# Designing a minibinder against a Lokiarchaeota DUF5615 protein

The target is a DUF5615 domain-containing protein from Candidatus Lokiarchaeota archaeon.

Target sequence: MDFKLIADENIPNSVIKQLRGKGYKIVSIREMKRGIDDEEIIKLSNKKQKAIITMDKDFGYLTYYQKMNPYGIILLRINPQSPDIIYSTIMHVLNLIKSQNIDLKNRFIVTDGKTLRIRKY

Starting binder: NEEEEKEFAEKLSKEFQKKKKKMSKKELAKELTDSINKFLKKKSGSSDAKFIIYADDDDDDIEVKLTSSSASSILWYLLLNVVLKILLQ

Folding the sequences together gives this model.
């Protein structure tokens, strides 16, 4: 299963490189260097049919209150935010959704490594 | 003791795949929770670690928690995989 992903600017470059090394096709907002706001990221997500990976907890509130839903969201609530922990958490989630044949479309996934919530919107 | 954890996960999966046809999602979540916590208590000798599953028959909103910071991440993901296989499929 080819995962189509957008990584928000708070995902470290080293993690992006590791994911790409595993064959994942990831658009990195950080690499764009043009100050893309959340509304533009949501539009890009839907246009390209790519789920967003982010550590910004307020991103969930924006979609809930503003009714502006991206294609899909994986929200990481990791502490500490070390690149190794971020990478392993993302890999566990991606392996989980692959093994379960879960479609990321219209799914909101939140995890901190010891809690996982998955819902449709 | 990873072999014991894998054996438990396999038994849990087989048992609850059969129960899926007879039970609601809410009932499955309760029985999964009880079985997993019984295993965790036996393994640690205490009830400090608790596996918690929130699920409702009406939607695909599922939340799974493990309350102990000392539990193995391998066990967490192994159990999480089984739980989602039963409740989302």
């Amino acid at each position: 299963m080819d995962f189509k992903l957008i990584a928000d600017e708070n995902i470290p470059n080293s993690v992006i490189k590791q994911l790409r090394g595993k064959g994942y096709k990831i658009v990195s907002i950080r690499e764009m260097k043009r100050g893309i706001d959340d509304e533009e990221i949501i539009k890009l997500s839907n246009k390209k049919q790519k789920a967003i990976i982010t550590m910004d907890k307020d991103f969930g509130y924006l979609t809930y209150y503003q009714k502006m839903n991206p294609y899909g969201i994986i929200l990481l609530r990791i502490n500490p935010q070390s690149p190794d922990i971020i990478y392993s958490t993302i890999m566990h989630v991606l392996n989980l959704i692959k093994s379960q044949n879960i479609d990321l479309k219209n799914r909101f996934i939140v995890t901190d490594g010891k809690t996982l919530r998955i819902r449709k919107y | 003791n990873e072999e014991e954890e894998k054996e438990f996960a396999e038994k849990l999966s087989k048992e609850f795949q059969k129960k899926k046809k007879k039970m609601s999602k809410k009932e499955l979540a309760k029985e999964l929770t009880d079985s997993i916590n019984k295993f965790l208590k036996k393994k640690s000798g205490s009830s400090d670690a608790k596996f918690i599953i929130y699920a409702d028959d009406d939607d695909d909103d599922i939340e799974v928690k493990l309350t102990s910071s000392s539990a193995s991440s391998i066990l967490w993901y192994l159990l999480l995989n089984v739980v989602l296989k039963i409740l989302l499929q």

All structures and binding effects here are model predictions, and experiments might show something different.

## 1. I62M + A71E + L84E

I62M + A71E + L84E is predicted to weaken binding drastically, so the starting design remains the incumbent, or best so far. The mutant cannot be placed reliably on the target. In the incumbent, binder Ile62 makes a backbone hydrogen bond with target Ile118, Ala71 has no steady contact, and Leu84 rests against target Leu96 and Gln100. A charge in that partly greasy spot is a plausible culprit, though the substitutions cannot be separated.

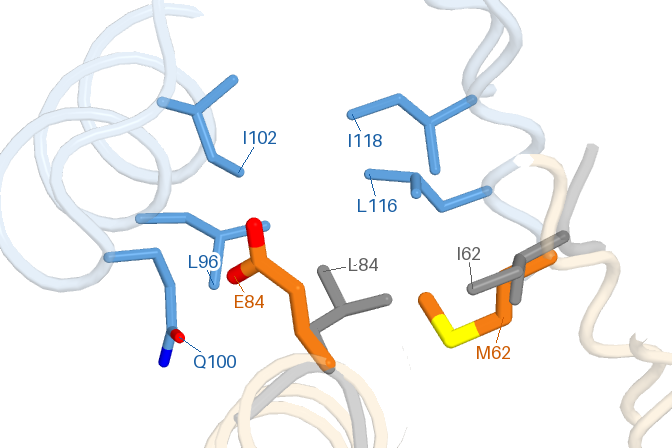
L84E and I62M laid onto the earlier pose near target Leu96, Gln100 and Ile118, with old side chains gray, new ones orange and target residues blue. Each close-up shows one of several predicted models, with close polar atoms joined by dashes; a bond that most other predictions lack is treated as absent in the text.

## 2. K65M

K65M is a poorer predicted binder. Methionine touches target Thr115 just as lysine did, and no contact is lost elsewhere. The missing positive charge may matter, but the contacts do not show why.

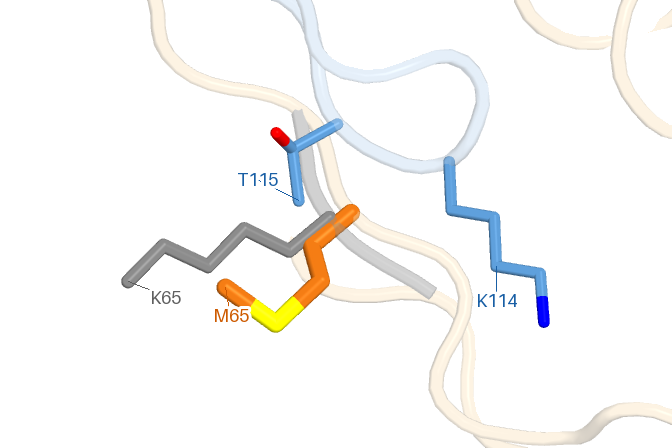
K65M beside target Lys114 and Thr115.

## 3. V64I + L66K + W76Q

V64I + L66K + W76Q leaves predicted binding about the same and is not kept. Binder positions 64 and 66 retain their backbone hydrogen bonds to target Leu116 and Lys114, and Lys66 adds packing against the latter. Gln76 gives up tryptophan's hydrogen bond to the target's Gly113 backbone and its contact with Lys114 and Thr115. The preserved strand pairing may explain why this loss is tolerated.

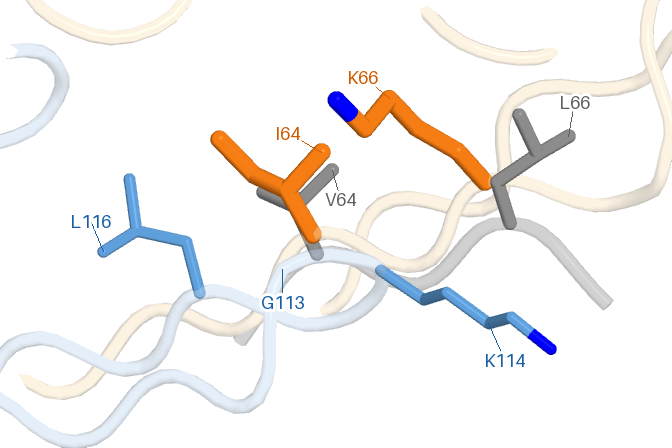
V64I and L66K near target Gly113, Lys114 and Leu116.

## 4. V64F

V64F is predicted to impair binding severely. The backbone bond to target Leu116 survives and the ring adds contact with that residue, but binder Trp76 loses its hydrogen bond to target Gly113. The bulkier side chain may be disturbing the nearby tryptophan.

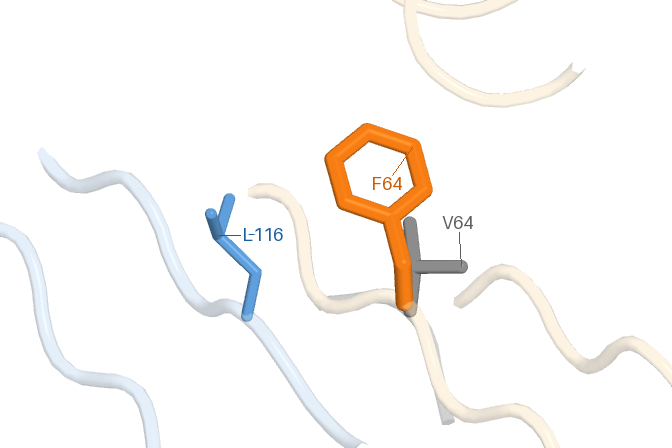
V64F next to target Leu116.

## 5. S68P

S68P is predicted to bind more weakly. Binder Ser68 only grazes target Lys114, and proline makes no steady contact, although neighboring Ser69 gains a backbone hydrogen bond to that lysine. Proline's rigidity may suit this loop poorly.

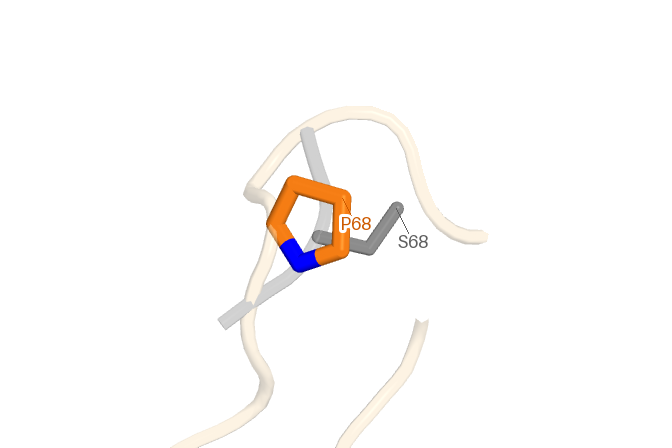
S68P, with no target residue close enough to draw.

## 6. I62L + E63A + V64I

I62L + E63A + V64I is predicted to diminish binding. The backbone bonds to target Ile118 and Leu116 persist. Binder Glu63 lay against target Thr115 and Arg117, whereas alanine reaches only the arginine. Losing a long acidic side chain beside a basic one could be the cost, though the other substitutions may contribute.

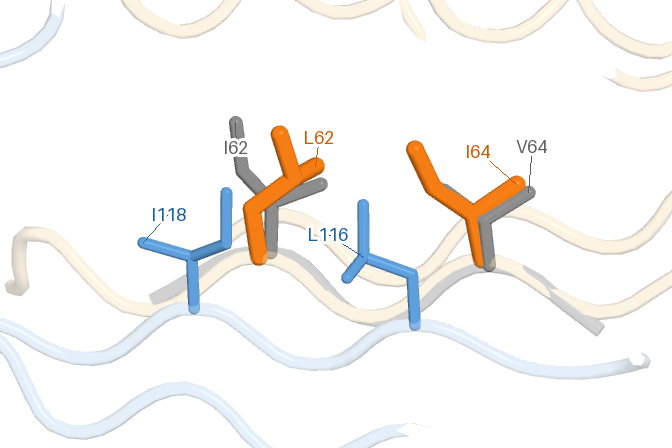
I62L and V64I beside target Leu116 and Ile118.

## 7. D60N + A71V + L84M

D60N + A71V + L84M makes little difference to predicted binding, and the incumbent stays. Binder position 60 trades a salt bridge with target Arg107 for a backbone hydrogen bond with Lys120. Val71 gains a backbone bond to target Lys114, while Met84 keeps leucine's contacts and also reaches target Ile118. A flexible hydrophobic side chain seems acceptable at 84.

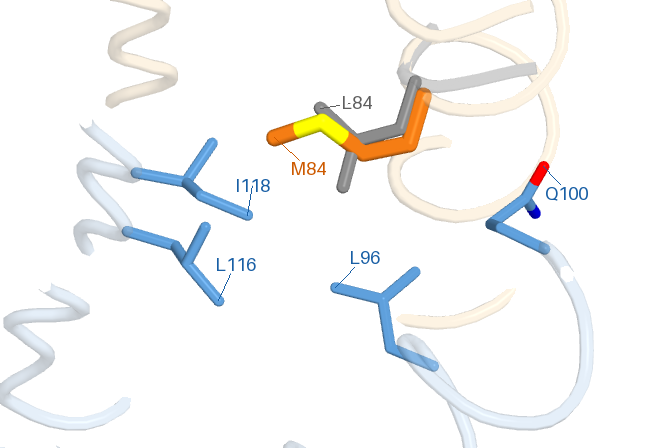
L84M among target Leu96, Gln100, Leu116 and Ile118.

## 8. D61E + E63D + K65H

D61E + E63D + K65H is a much poorer predicted binder. Glu61 keeps aspartate's salt bridge with target Arg117 and adds one with Arg119. Asp63 also pairs with Arg117 but leaves target Thr115, which His65 still touches. Meanwhile, binder Trp76 loses its bond to target Gly113. The added salt bridges do not make up for whatever is lost, possibly including the benefit of Lys65.

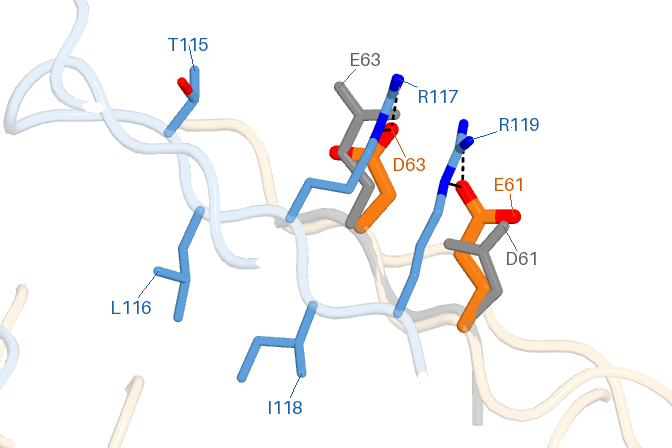
D61E and E63D near target Thr115, Arg117 and Arg119.

## 9. Y77W

Y77W is predicted to strengthen binding and becomes the incumbent. Tyrosine at this position in the binder's third helix leaned on target His92. Tryptophan keeps that contact and extends to Val93, so its larger ring probably covers more nonpolar surface on the target helix. As a lone substitution, it earns the credit.

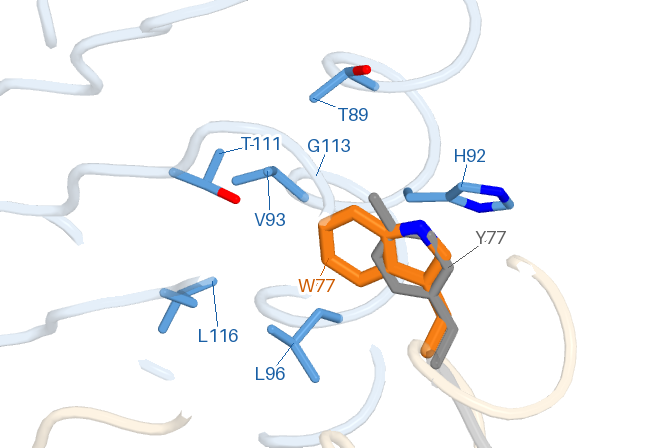
Y77W with target His92, Val93 and surrounding residues.

## 10. K65N

K65N is predicted to bind far more weakly than the new incumbent. Asparagine still touches target Thr115, and binder Trp77 even gains a hydrogen bond to target His92, so the contacts leave the drop unexplained. Every replacement tried at 65 removes lysine's full positive charge, and asparagine is also shorter and less suited to a strand.

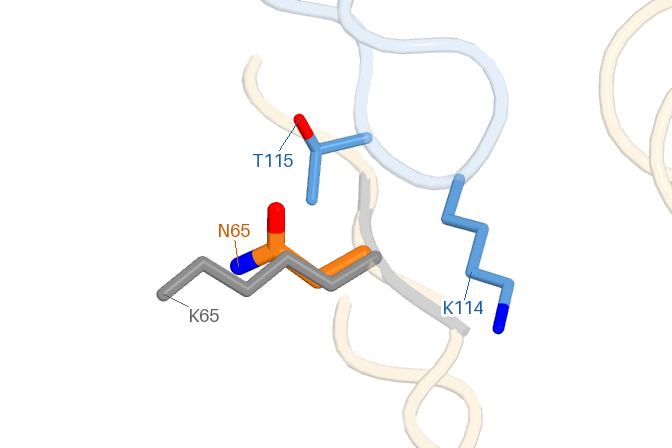
K65N beside target Lys114 and Thr115.

## 11. D60N + V64Y + W76F

D60N + V64Y + W76F is predicted to boost binding and takes over as incumbent, carrying Trp77 forward. Asp60 only skimmed the target in the previous incumbent, while Asn60 lies against target Lys120 and bonds to it backbone to backbone. Tyr64 keeps the pairing with target Leu116. Phe76 cannot make tryptophan's hydrogen bond, but still covers target Gly113, Lys114 and Thr115 and now reaches Leu116.

Nearby, the backbones of binder Ser68 and Ala71 bond to target Lys114, and binder Ser73 meets target Gly113. Binder Asn81 loses most of its hold on the target helix. Since V64F fared badly beside Trp76, a ring at 64 may need the smaller ring at 76, but no mutant isolates the source of the gain.

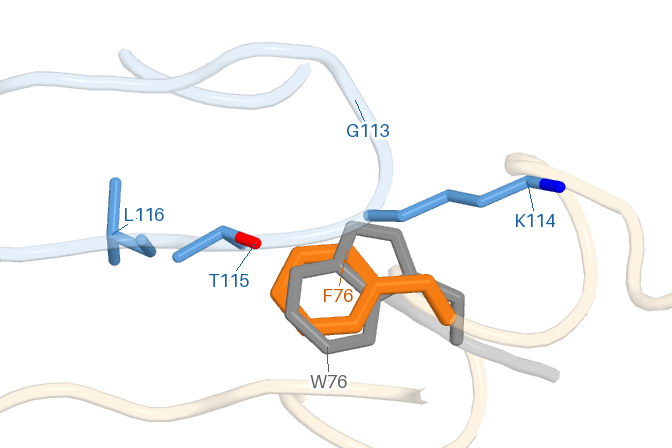
W76F against target Gly113, Lys114, Thr115 and Leu116.

## 12. A55V

A55V is predicted to weaken binding. Neither side chain makes steady contact with the target from this spot on the binder's first strand. The effect is presumably indirect, perhaps through the binder's own packing.

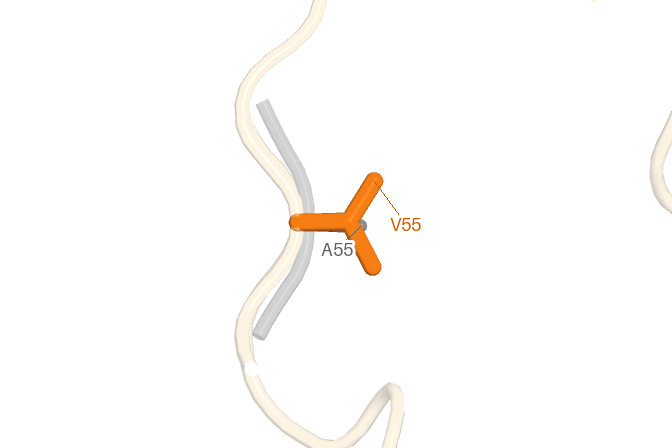
A55V, with no target residue near enough to draw.

## 13. F76L

F76L is predicted to diminish binding sharply. Of the target stretch from Gly113 to Leu116 that phenylalanine covered, leucine touches only Lys114. The contacts made by binder Ser68, Ala71 and Ser73 also disappear. The flat ring appears to seat this whole region in the incumbent, although the earlier background tolerated glutamine here alongside other substitutions.

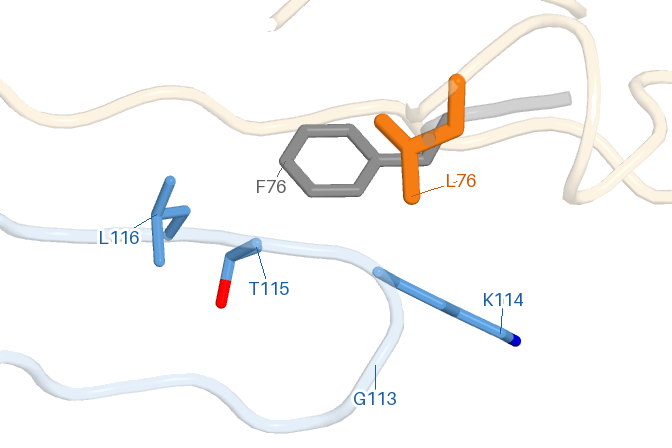
F76L near target Gly113, Lys114, Thr115 and Leu116.

## 14. N81Q

N81Q leaves predicted binding essentially unchanged and is not adopted. Binder Asn81 now only brushes target Leu96, Ser99 and Gln100, and glutamine is similarly marginal. A conservative swap probably has little to gain or lose here.

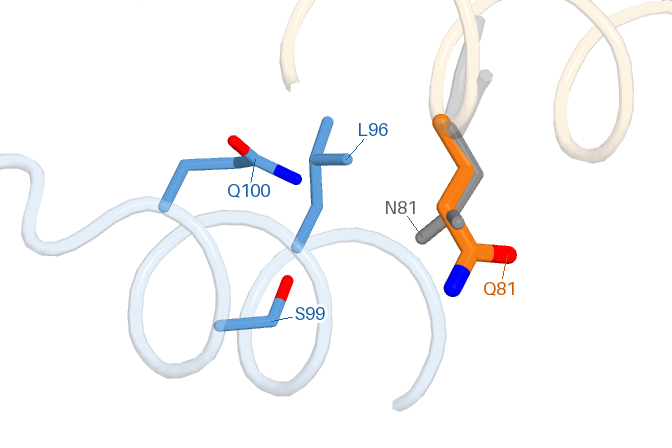
N81Q near target Leu96, Ser99 and Gln100.

## 15. I62V + E63P + L84I

I62V + E63P + L84I is predicted to impair binding greatly. Val62 and Ile84 retain their predecessors' contacts, but Pro63 loses target Thr115 and Arg117. Binder Asn60's bond to target Lys120 goes too, as do those from binder Ser68 and Ala71 to target Lys114. Proline is the likeliest cause, since it lacks a backbone NH and tends to distort strands.

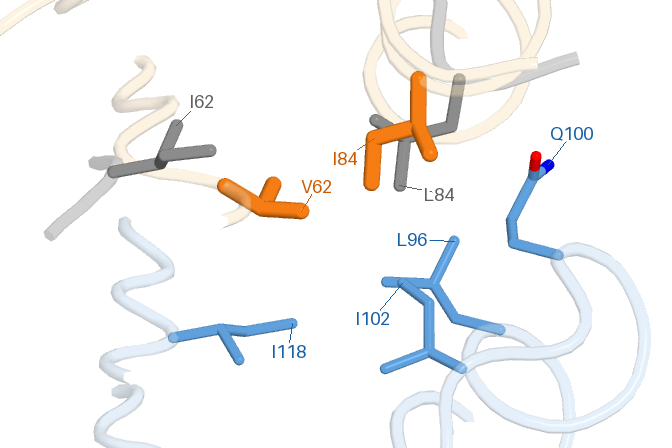
L84I and I62V near target Leu96, Gln100 and Ile118.

## 16. A71W + W77A + N81H

A71W + W77A + N81H is a far poorer predicted binder, with no dependable placement on the target. Ala77 removes the ring that contacted target His92, Val93, Thr111 and Gly113. Trp71 adds bulk to the loop beside target Lys114, and His81 alters a marginal position. Losing Trp77 fits the lesson of Y77W, though the blame cannot be assigned to it alone.

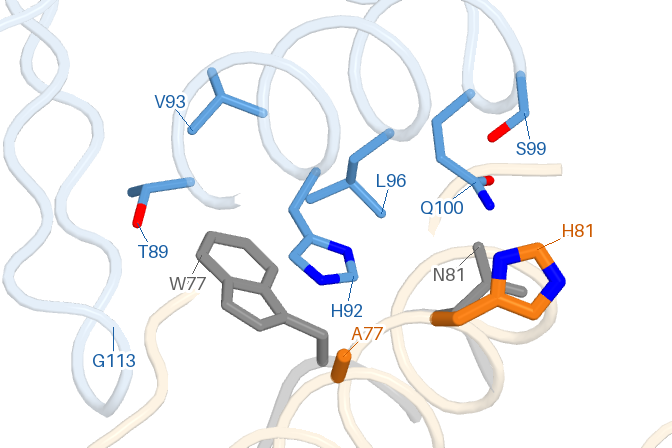
W77A and N81H laid onto the earlier pose near target His92, Val93, Leu96 and Gln100.

## The resulting design

The best design is mutant 11, which carries D60N + V64Y + W76F + Y77W. It is predicted to bind much more tightly than the start, with a confidently modelled interface.

Final binder: NEEEEKEFAEKLSKEFQKKKKKMSKKELAKELTDSINKFLKKKSGSSDAKFIIYADDDDNDIEYKLTSSSASSILFWLLLNVVLKILLQ

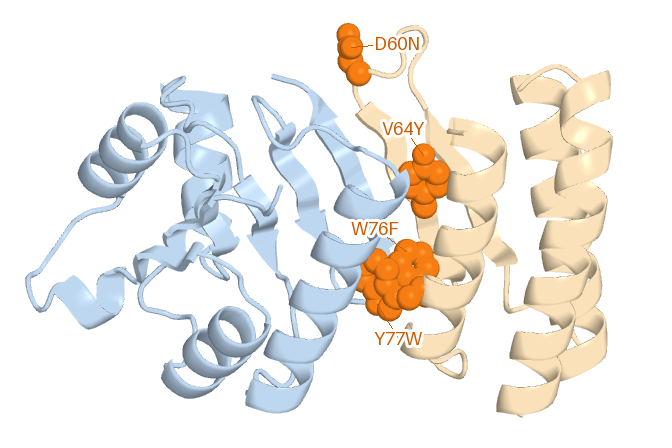
The whole final complex, with the target pale blue, the binder pale orange and side chains that differ from the start as orange spheres.

## What this target wants

The predictions favor a binder strand that pairs with the target's edge, with binder positions 60, 62, 64 and 66 bonding through the backbone to target Lys120, Ile118, Leu116 and Lys114. Along it, they favor keeping acidic Asp61 and Glu63 near the target's arginines and Lys65 beside target Thr115. The following binder loop adds backbone bonds to target Lys114 from Ser68, Ser69 and Ala71.

On the binder's helix, they favor tryptophan at 77 against target His92 and Val93, and phenylalanine at 76 over target Gly113 to Leu116, the latter in combination with Tyr64 and Asn60. Leucines at 80, 84 and 88 supply hydrophobic contact around target Leu96, Leu116 and Ile102, while position 81 accepts either amide.

The models disfavor replacing Lys65, introducing Phe64 while Trp76 is present, swapping Phe76 for leucine, and placing proline at 68 or valine at 55. Proline at 63, a charge at 84 and alanine at 77 also look risky, though each was tried only alongside other substitutions.